Side-chain swaps in a minibinder against a peptidoglycan-binding protein

The target was a peptidoglycan-binding domain-containing protein from Bacillaceae.

Target sequence: MPNGILRNGSRGDGVKQLHRVLNAVYFKCGAVDGILGPKTVDAIRRFQMVYLPYEVDGVYGPNTRKKLQAVLKSKGY

Starting binder: SNKEDARVMKMIKELDPNGELSTVQILEKAMYARAKLEDKIDAGNASAAERRRWKQYKRHMERVVQIMHEVKAAQ

A model of the two together, with the target as the first chain:
Amino acid sequence: MPNGILRNGSRGDGVKQLHRVLNAVYFKCGAVDGILGPKTVDAIRRFQMVYLPYEVDGVYGPNTRKKLQAVLKSKGY
Amino acid sequence: SNKEDARVMKMIKELDPNGELSTVQILEKAMYARAKLEDKIDAGNASAAERRRWKQYKRHMERVVQIMHEVKAAQ
């Protein structure tokens, strides 16, 4: 899982990894292109609505990372 | 609104017709269903009915989430 904070405008291999994970847990964010744009922000928000309902900000931070790791583990990844 | 809430309760019943699923399981099922409809739309394979269902998920998703978490918080 990528470390650090990823938000609208972030780019790189960390964003590619985030894309793969969000798609795998059915929070579709589109192509794995390594660009964190509006589709990815929306996917992060939808993930947060389900698992982190008090932190729906569309930002991949430490709490979202921790919860996403737990969800992946529960699904056998 | 009462009209939106009636729609949302119908959506929840369709996702959990037997009343056996947890809040998170219902929401995961809703997100999966929405994702599959988006795949069909992106591929150009969605029927008119499938496009309408996708719009229902997009329009009402936040309210579905609110209602499901309110029920969980009350328990």

All structures and binding outcomes here were predicted by computer rather than measured.

1. The swap p.Glu38Arg brought a large predicted loss against the template, meaning the best design so far, here the starting binder. Binder Glu38, on helix 2, had only grazed target Lys28, and with arginine the binder could not be placed reliably. Repulsion between two positive side chains was a plausible cause.

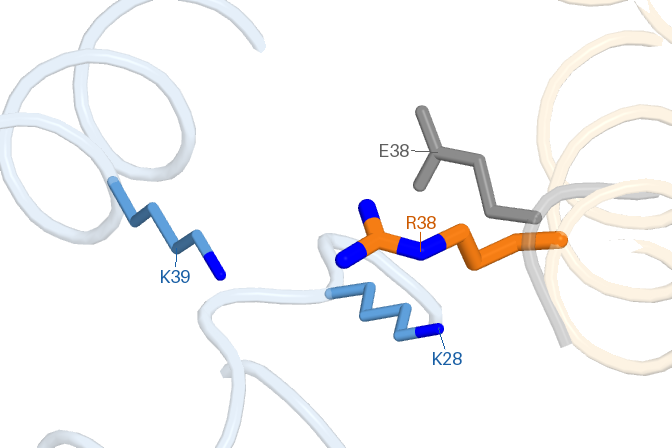
The p.Glu38Arg swap overlaid on the earlier pose, with the old side chain gray, the new one orange, and target Lys28 and Lys39 blue. Only one of the repeated predictions is pictured each time, with dashes for its possible hydrogen bonds; the text follows the consensus of the predictions, so the two can differ.

2. With p.Tyr32Phe, predicted binding was essentially unchanged, and the template stayed. Either ring on helix 2 rested against target Tyr26, suggesting that the hydroxyl added little in this pose.

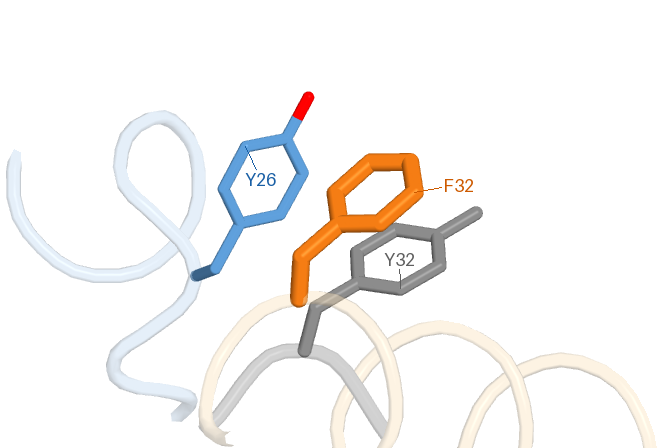
The p.Tyr32Phe swap beside target Tyr26.

3. Pairing p.Glu28Arg with p.Glu38Asp, both on helix 2, caused a large predicted loss. Binder Glu28 had lain against target Tyr51 and hydrogen-bonded to it; now no convincing complex emerged. Arginine cannot accept a hydrogen bond as glutamate does, though the shorter acid at 38 may also have mattered.

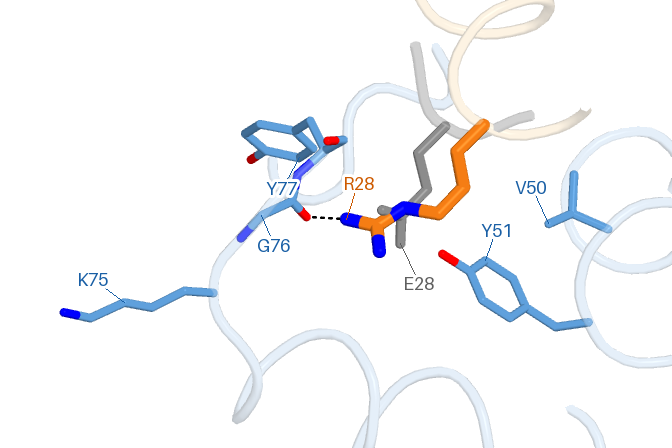
The p.Glu28Arg swap near target Val50, Tyr51 and Lys75.

4. A predicted loss followed p.Asp5Asn with p.Met31Leu. Binder Asp5, on helix 1, had no lasting target contact, whereas Met31, on helix 2, had nestled against target Phe27, Arg46 and Val50. Branched leucine may have fitted there less easily than flexible methionine, but the new pose was too uncertain to tell.

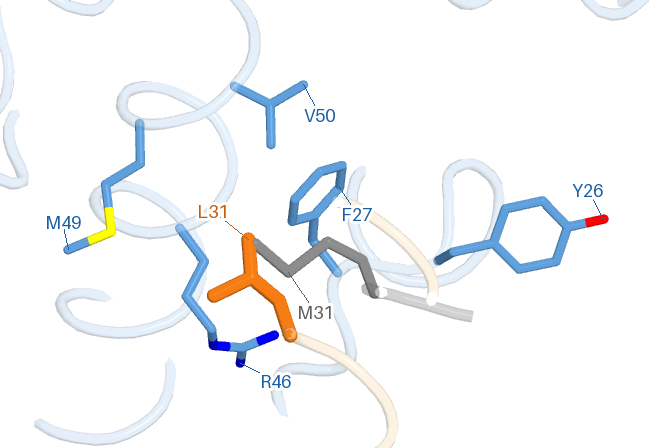
The p.Met31Leu swap among target Phe27, Arg46 and Val50.

5. The design carrying p.Met31Gly and p.Glu38Tyr suffered a large predicted loss. It had no dependable pose. Glycine removed the side chain that had met target Phe27 and may have loosened helix 2, while tyrosine replaced an acid near target Lys28.

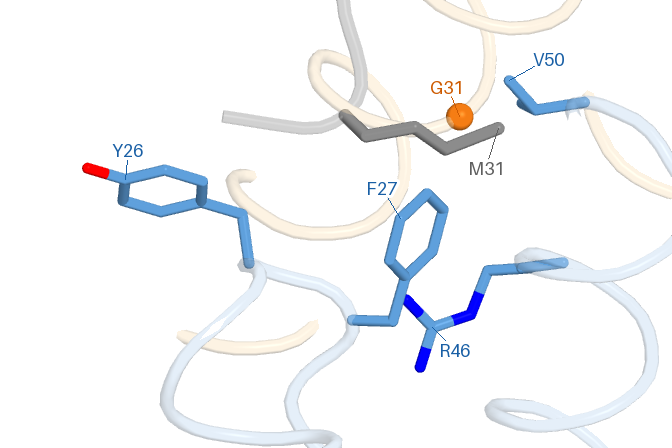
The p.Met31Gly swap with target Phe27, Arg46 and Val50.

6. Together, p.Arg34Trp and p.His69Phe left the prediction about level and were not kept. On helix 2, tryptophan still leaned on target Arg46, giving up a salt bridge to target Asp42 but also removing a like-charge pairing. On helix 3, phenylalanine still met target Pro53 but lacked histidine's hydrogen bond to the backbone of target Met49. Binder Val24 also left target Tyr51. Charge relief may have offset these costs.

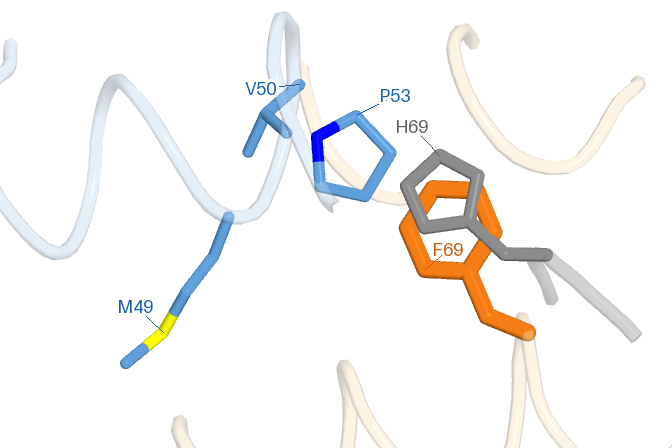
The p.His69Phe swap beside target Met49 and Pro53.

7. Combining p.Met31Ala and p.Glu50Val produced a predicted gain, and both entered the template. Binder Ala31 kept only target Phe27 among methionine's partners, and binder position 50, on helix 3, made no persistent contact before or after. Small, helix-favoring alanine may have let helix 2 sit more comfortably, but neither swap was tested alone.

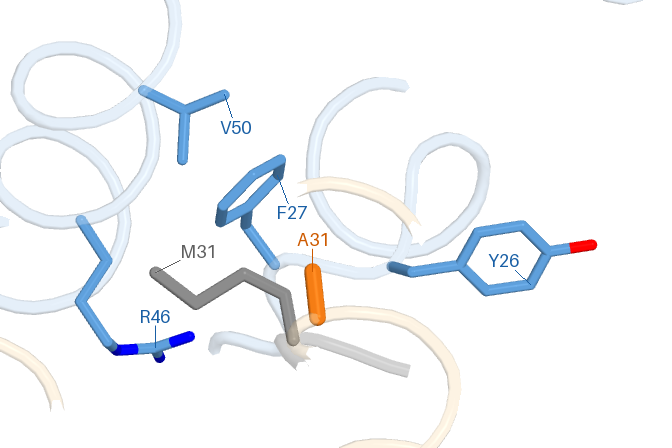
The p.Met31Ala swap facing target Phe27, Arg46 and Val50.

8. The swaps p.His60Phe and p.His69Asn, on helix 3, yielded a predicted gain and were carried forward. Binder Phe60, like the histidine, had no steady partner. Position 69 traded its hydrogen bond to the backbone of target Met49 for one to that of Pro53, and lay against target Tyr54.
The pose shifted: binder Arg34 and Glu38 formed salt bridges with target Asp42 and Arg46, respectively, and binder Met61 reached target Met49, while binder Ala35 and Glu38 lost their packing around target Tyr26 and Lys28. This reseating may have explained the benefit.

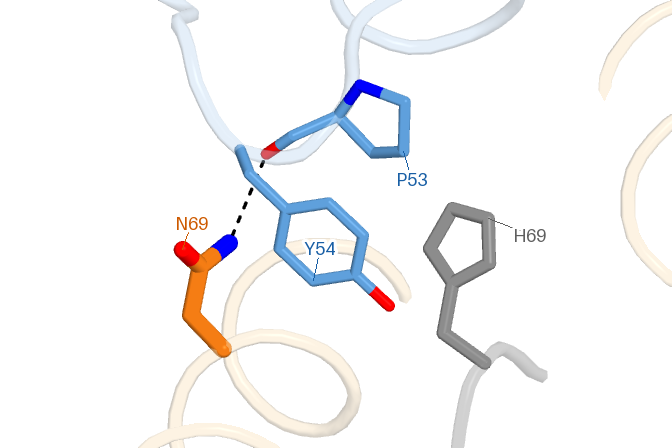
The p.His69Asn swap near target Pro53 and Tyr54, with the old binder overlaid on the new pose.

9. For p.Val24Ile with p.Arg34Gln, the result was a predicted loss. Binder position 24, on helix 2, slipped off target Tyr51. Gln34 lost the salt bridge to target Asp42, which binder Lys58 took up, and scarcely reached target Arg46. Poorer packing at either site could have been responsible.

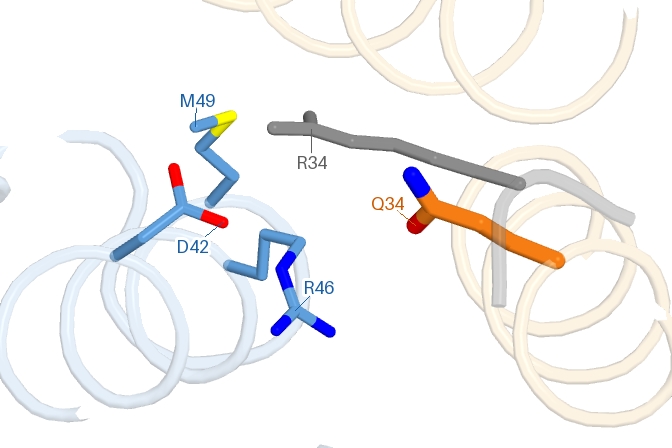
The p.Arg34Gln swap beside target Asp42 and Arg46.

10. Introducing p.Val24Ala and p.Glu62Lys led to a large predicted loss. Binder positions 24 and 28 both stopped packing against target Tyr51, suggesting that alanine was too small. Position 62, on helix 3, only brushed target Met49 either way, although its charge reversal could have contributed.

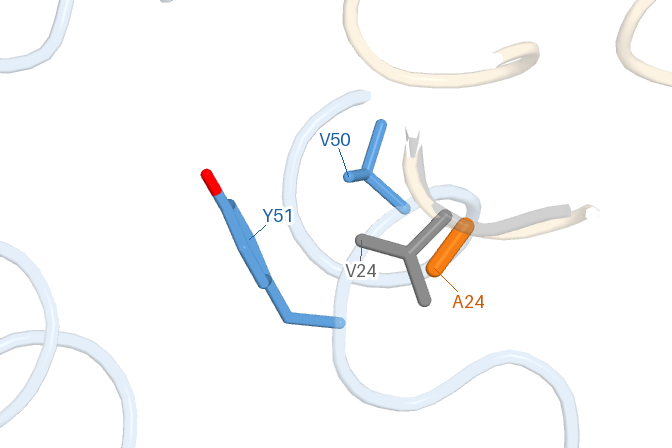
The p.Val24Ala swap beside target Val50 and Tyr51.

11. With p.Ala31Arg and p.Arg34Trp, the predicted loss was large. Binder Arg31 reached target Phe27 and Val50 but brought a positive charge close to target Lys75, probably a poor match. Trp34 kept contact with target Arg46 without the salt bridge to target Asp42, so the blame could have been shared.

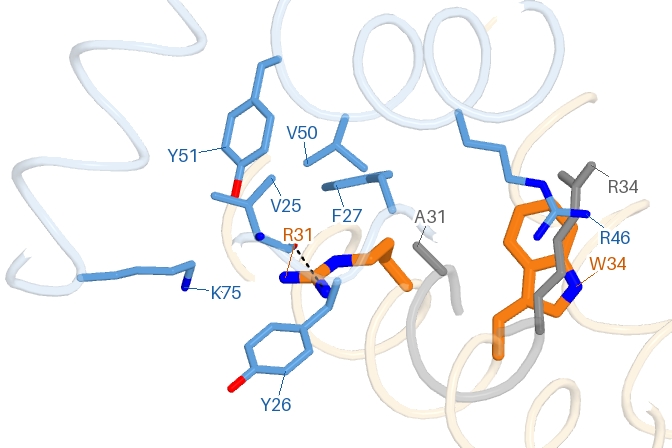
The p.Ala31Arg and p.Arg34Trp swaps among target Phe27, Arg46, Val50 and Lys75.

12. The single swap p.Ala35Phe made no real difference to predicted binding and was not retained. Where alanine on helix 2 had skimmed target Tyr26, the ring lay against both Tyr26 and Lys28, and binder Asp39 and Asp42 formed salt bridges with that lysine. The added contacts did not explain the flat result.

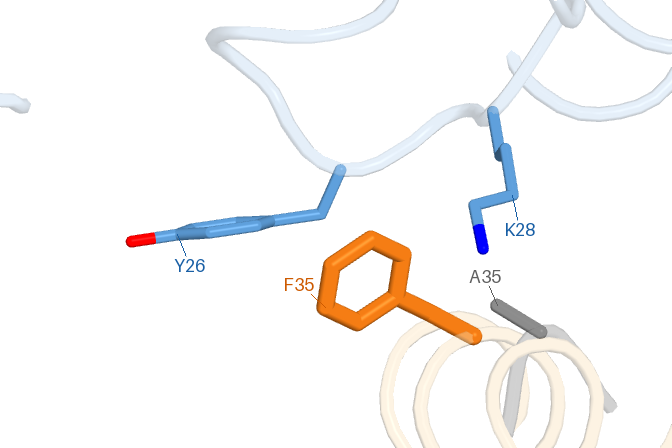
The p.Ala35Phe swap beside target Tyr26 and Lys28.

13. A large predicted loss accompanied p.Leu27Phe with p.Glu28Val. These helix 2 neighbors had engaged target Val50 and Tyr51, respectively, and the new design found no reliable placement. Valine could not supply glutamate's hydrogen bond, and phenylalanine may have been too bulky.

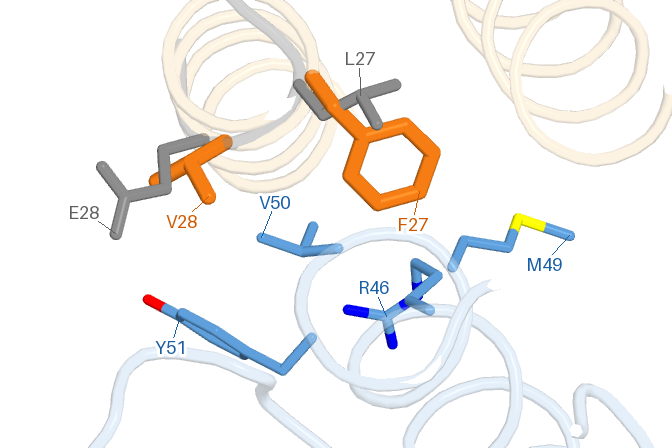
The p.Leu27Phe and p.Glu28Val swaps overlaid on the earlier pose, near target Val50 and Tyr51.

14. Joining p.Val24Trp to p.Glu38Gln gave a large predicted loss. Binder Trp24 still met target Tyr51, but binder Glu28 no longer packed against that ring. Neutral Gln38 gave up the salt bridge to target Arg46, which perhaps outweighed any relief from removing an acid near target Asp42.

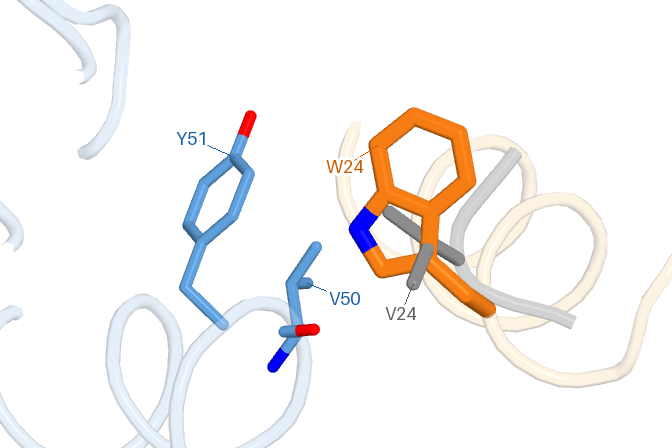
The p.Val24Trp swap near target Val50 and Tyr51.

15. On its own, p.Val24Trp registered a predicted loss. Contact with target Tyr51 persisted and binder Asp39 gained a salt bridge to target Lys28, so the contacts offered no clear cause. The steeper fall in design 14 suggested that removing binder Glu38 had carried its own cost.

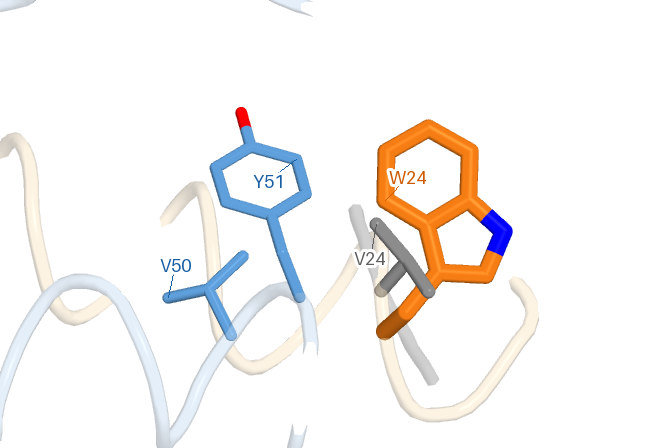
The p.Val24Trp swap alone, with target Val50 and Tyr51.

16. The pair p.Asp42Leu and p.Asn69Ile came out as a predicted loss. Binder position 42, on helix 2, lost its salt bridge to target Lys39. Binder Ile69 stayed against target Tyr54 but could not hydrogen-bond to the backbone of target Pro53. Either missing polar interaction might have mattered.

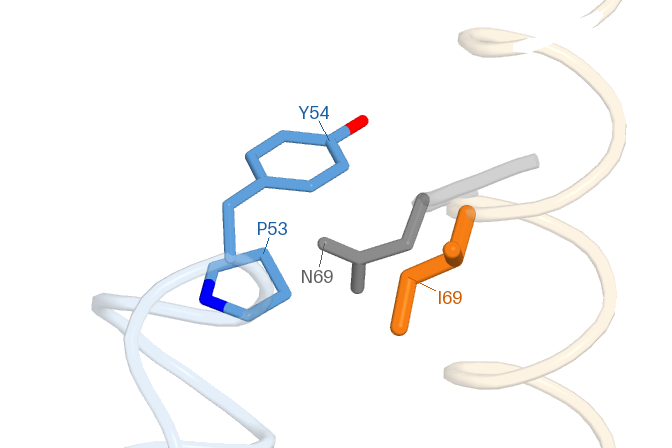
The p.Asn69Ile swap beside target Pro53 and Tyr54.

17. On helix 3, p.Asn69Ser with p.Lys72Leu incurred a large predicted loss. Both original residues had rested on target Tyr54, and no trustworthy pose remained. Serine may have been too short to reach the backbone of target Pro53, and leucine a poor substitute for lysine's long, flexible chain.

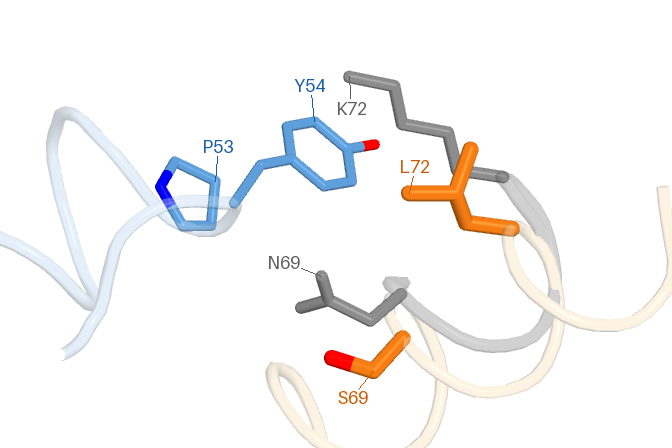
The p.Asn69Ser and p.Lys72Leu swaps near target Pro53 and Tyr54.

18. The swap p.Arg34Tyr delivered a predicted gain and joined the template. Tyrosine lay against target Arg46 as arginine had, but without the like charge, which probably helped; aromatic rings pair well with arginine. Binder Lys58 took over the salt bridge to target Asp42, binder Asp39 paired with target Lys28, and binder Met61 moved from target Met49 to Arg46. The gain came even though binder Glu38 lost its bridge to that arginine.

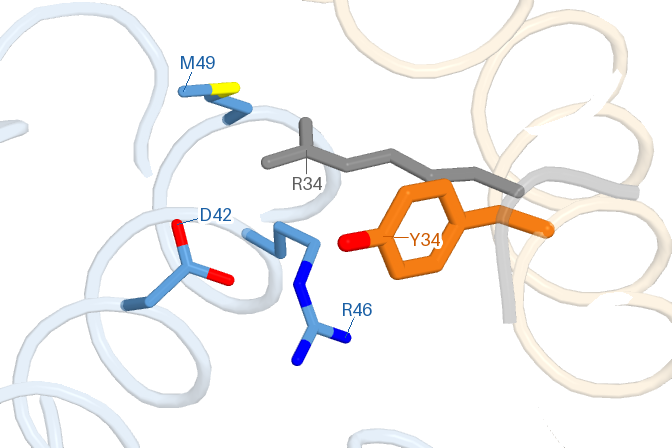
The p.Arg34Tyr swap with target Asp42, Arg46 and Met49.

19. Making p.Tyr32Val and p.Tyr34Gln together resulted in a large predicted loss. Binder Val32 still touched target Tyr26 but lacked tyrosine's hydrogen bond to target Lys75, and Gln34 hardly reached target Arg46. New contacts with target Lys28 and Lys39 apparently could not make up for the missing rings.

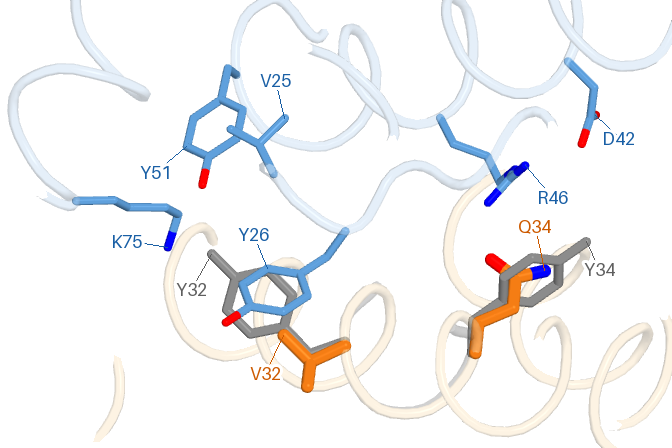
The p.Tyr32Val and p.Tyr34Gln swaps among target Tyr26, Arg46 and Lys75.

Design 18 was the best overall, with a large predicted gain over the start and a confidently modelled interface. It carried p.Met31Ala, p.Arg34Tyr, p.Glu50Val, p.His60Phe and p.His69Asn.

Final binder: SNKEDARVMKMIKELDPNGELSTVQILEKAAYAYAKLEDKIDAGNASAAVRRRWKQYKRFMERVVQIMNEVKAAQ

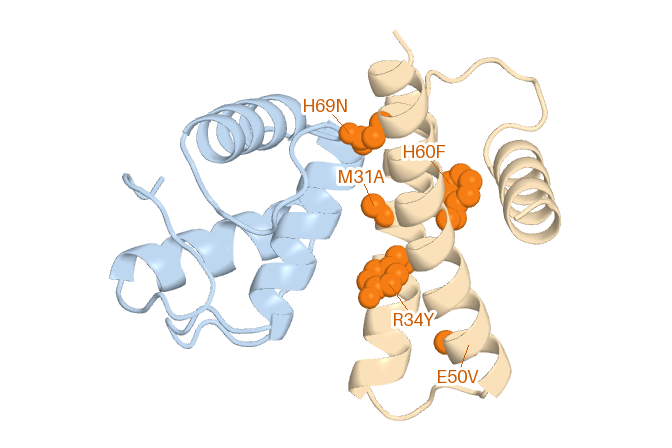
The final complex, with the target pale blue, the binder pale orange, and side chains that differ from the start as orange spheres.

On binder helix 2, the predictions favored compact Val24 and hydrogen-bonding Glu28 against target Tyr51, with Leu27 on target Val50. They preferred small Ala31 against target Phe27, an aromatic ring at 32 for target Tyr26, and tyrosine at 34 for target Arg46, the only gain traced to a single swap.

On helix 3, they favored Asn69, whose amide bonded to the backbone of target Pro53, while binder Met61, Glu62, Val65, Met68 and Lys72 covered target Arg46, Met49, Pro53 and Tyr54. Binder Asp39 and Lys58 complemented the charges of target Lys28 and Asp42.

The predictions argued against tryptophan at binder position 24 and arginine at 38. Less certainly, because those swaps came in pairs, they also disfavored replacing binder Glu28, or placing glycine, leucine or arginine at 31, glutamine at 34, or isoleucine or serine at 69.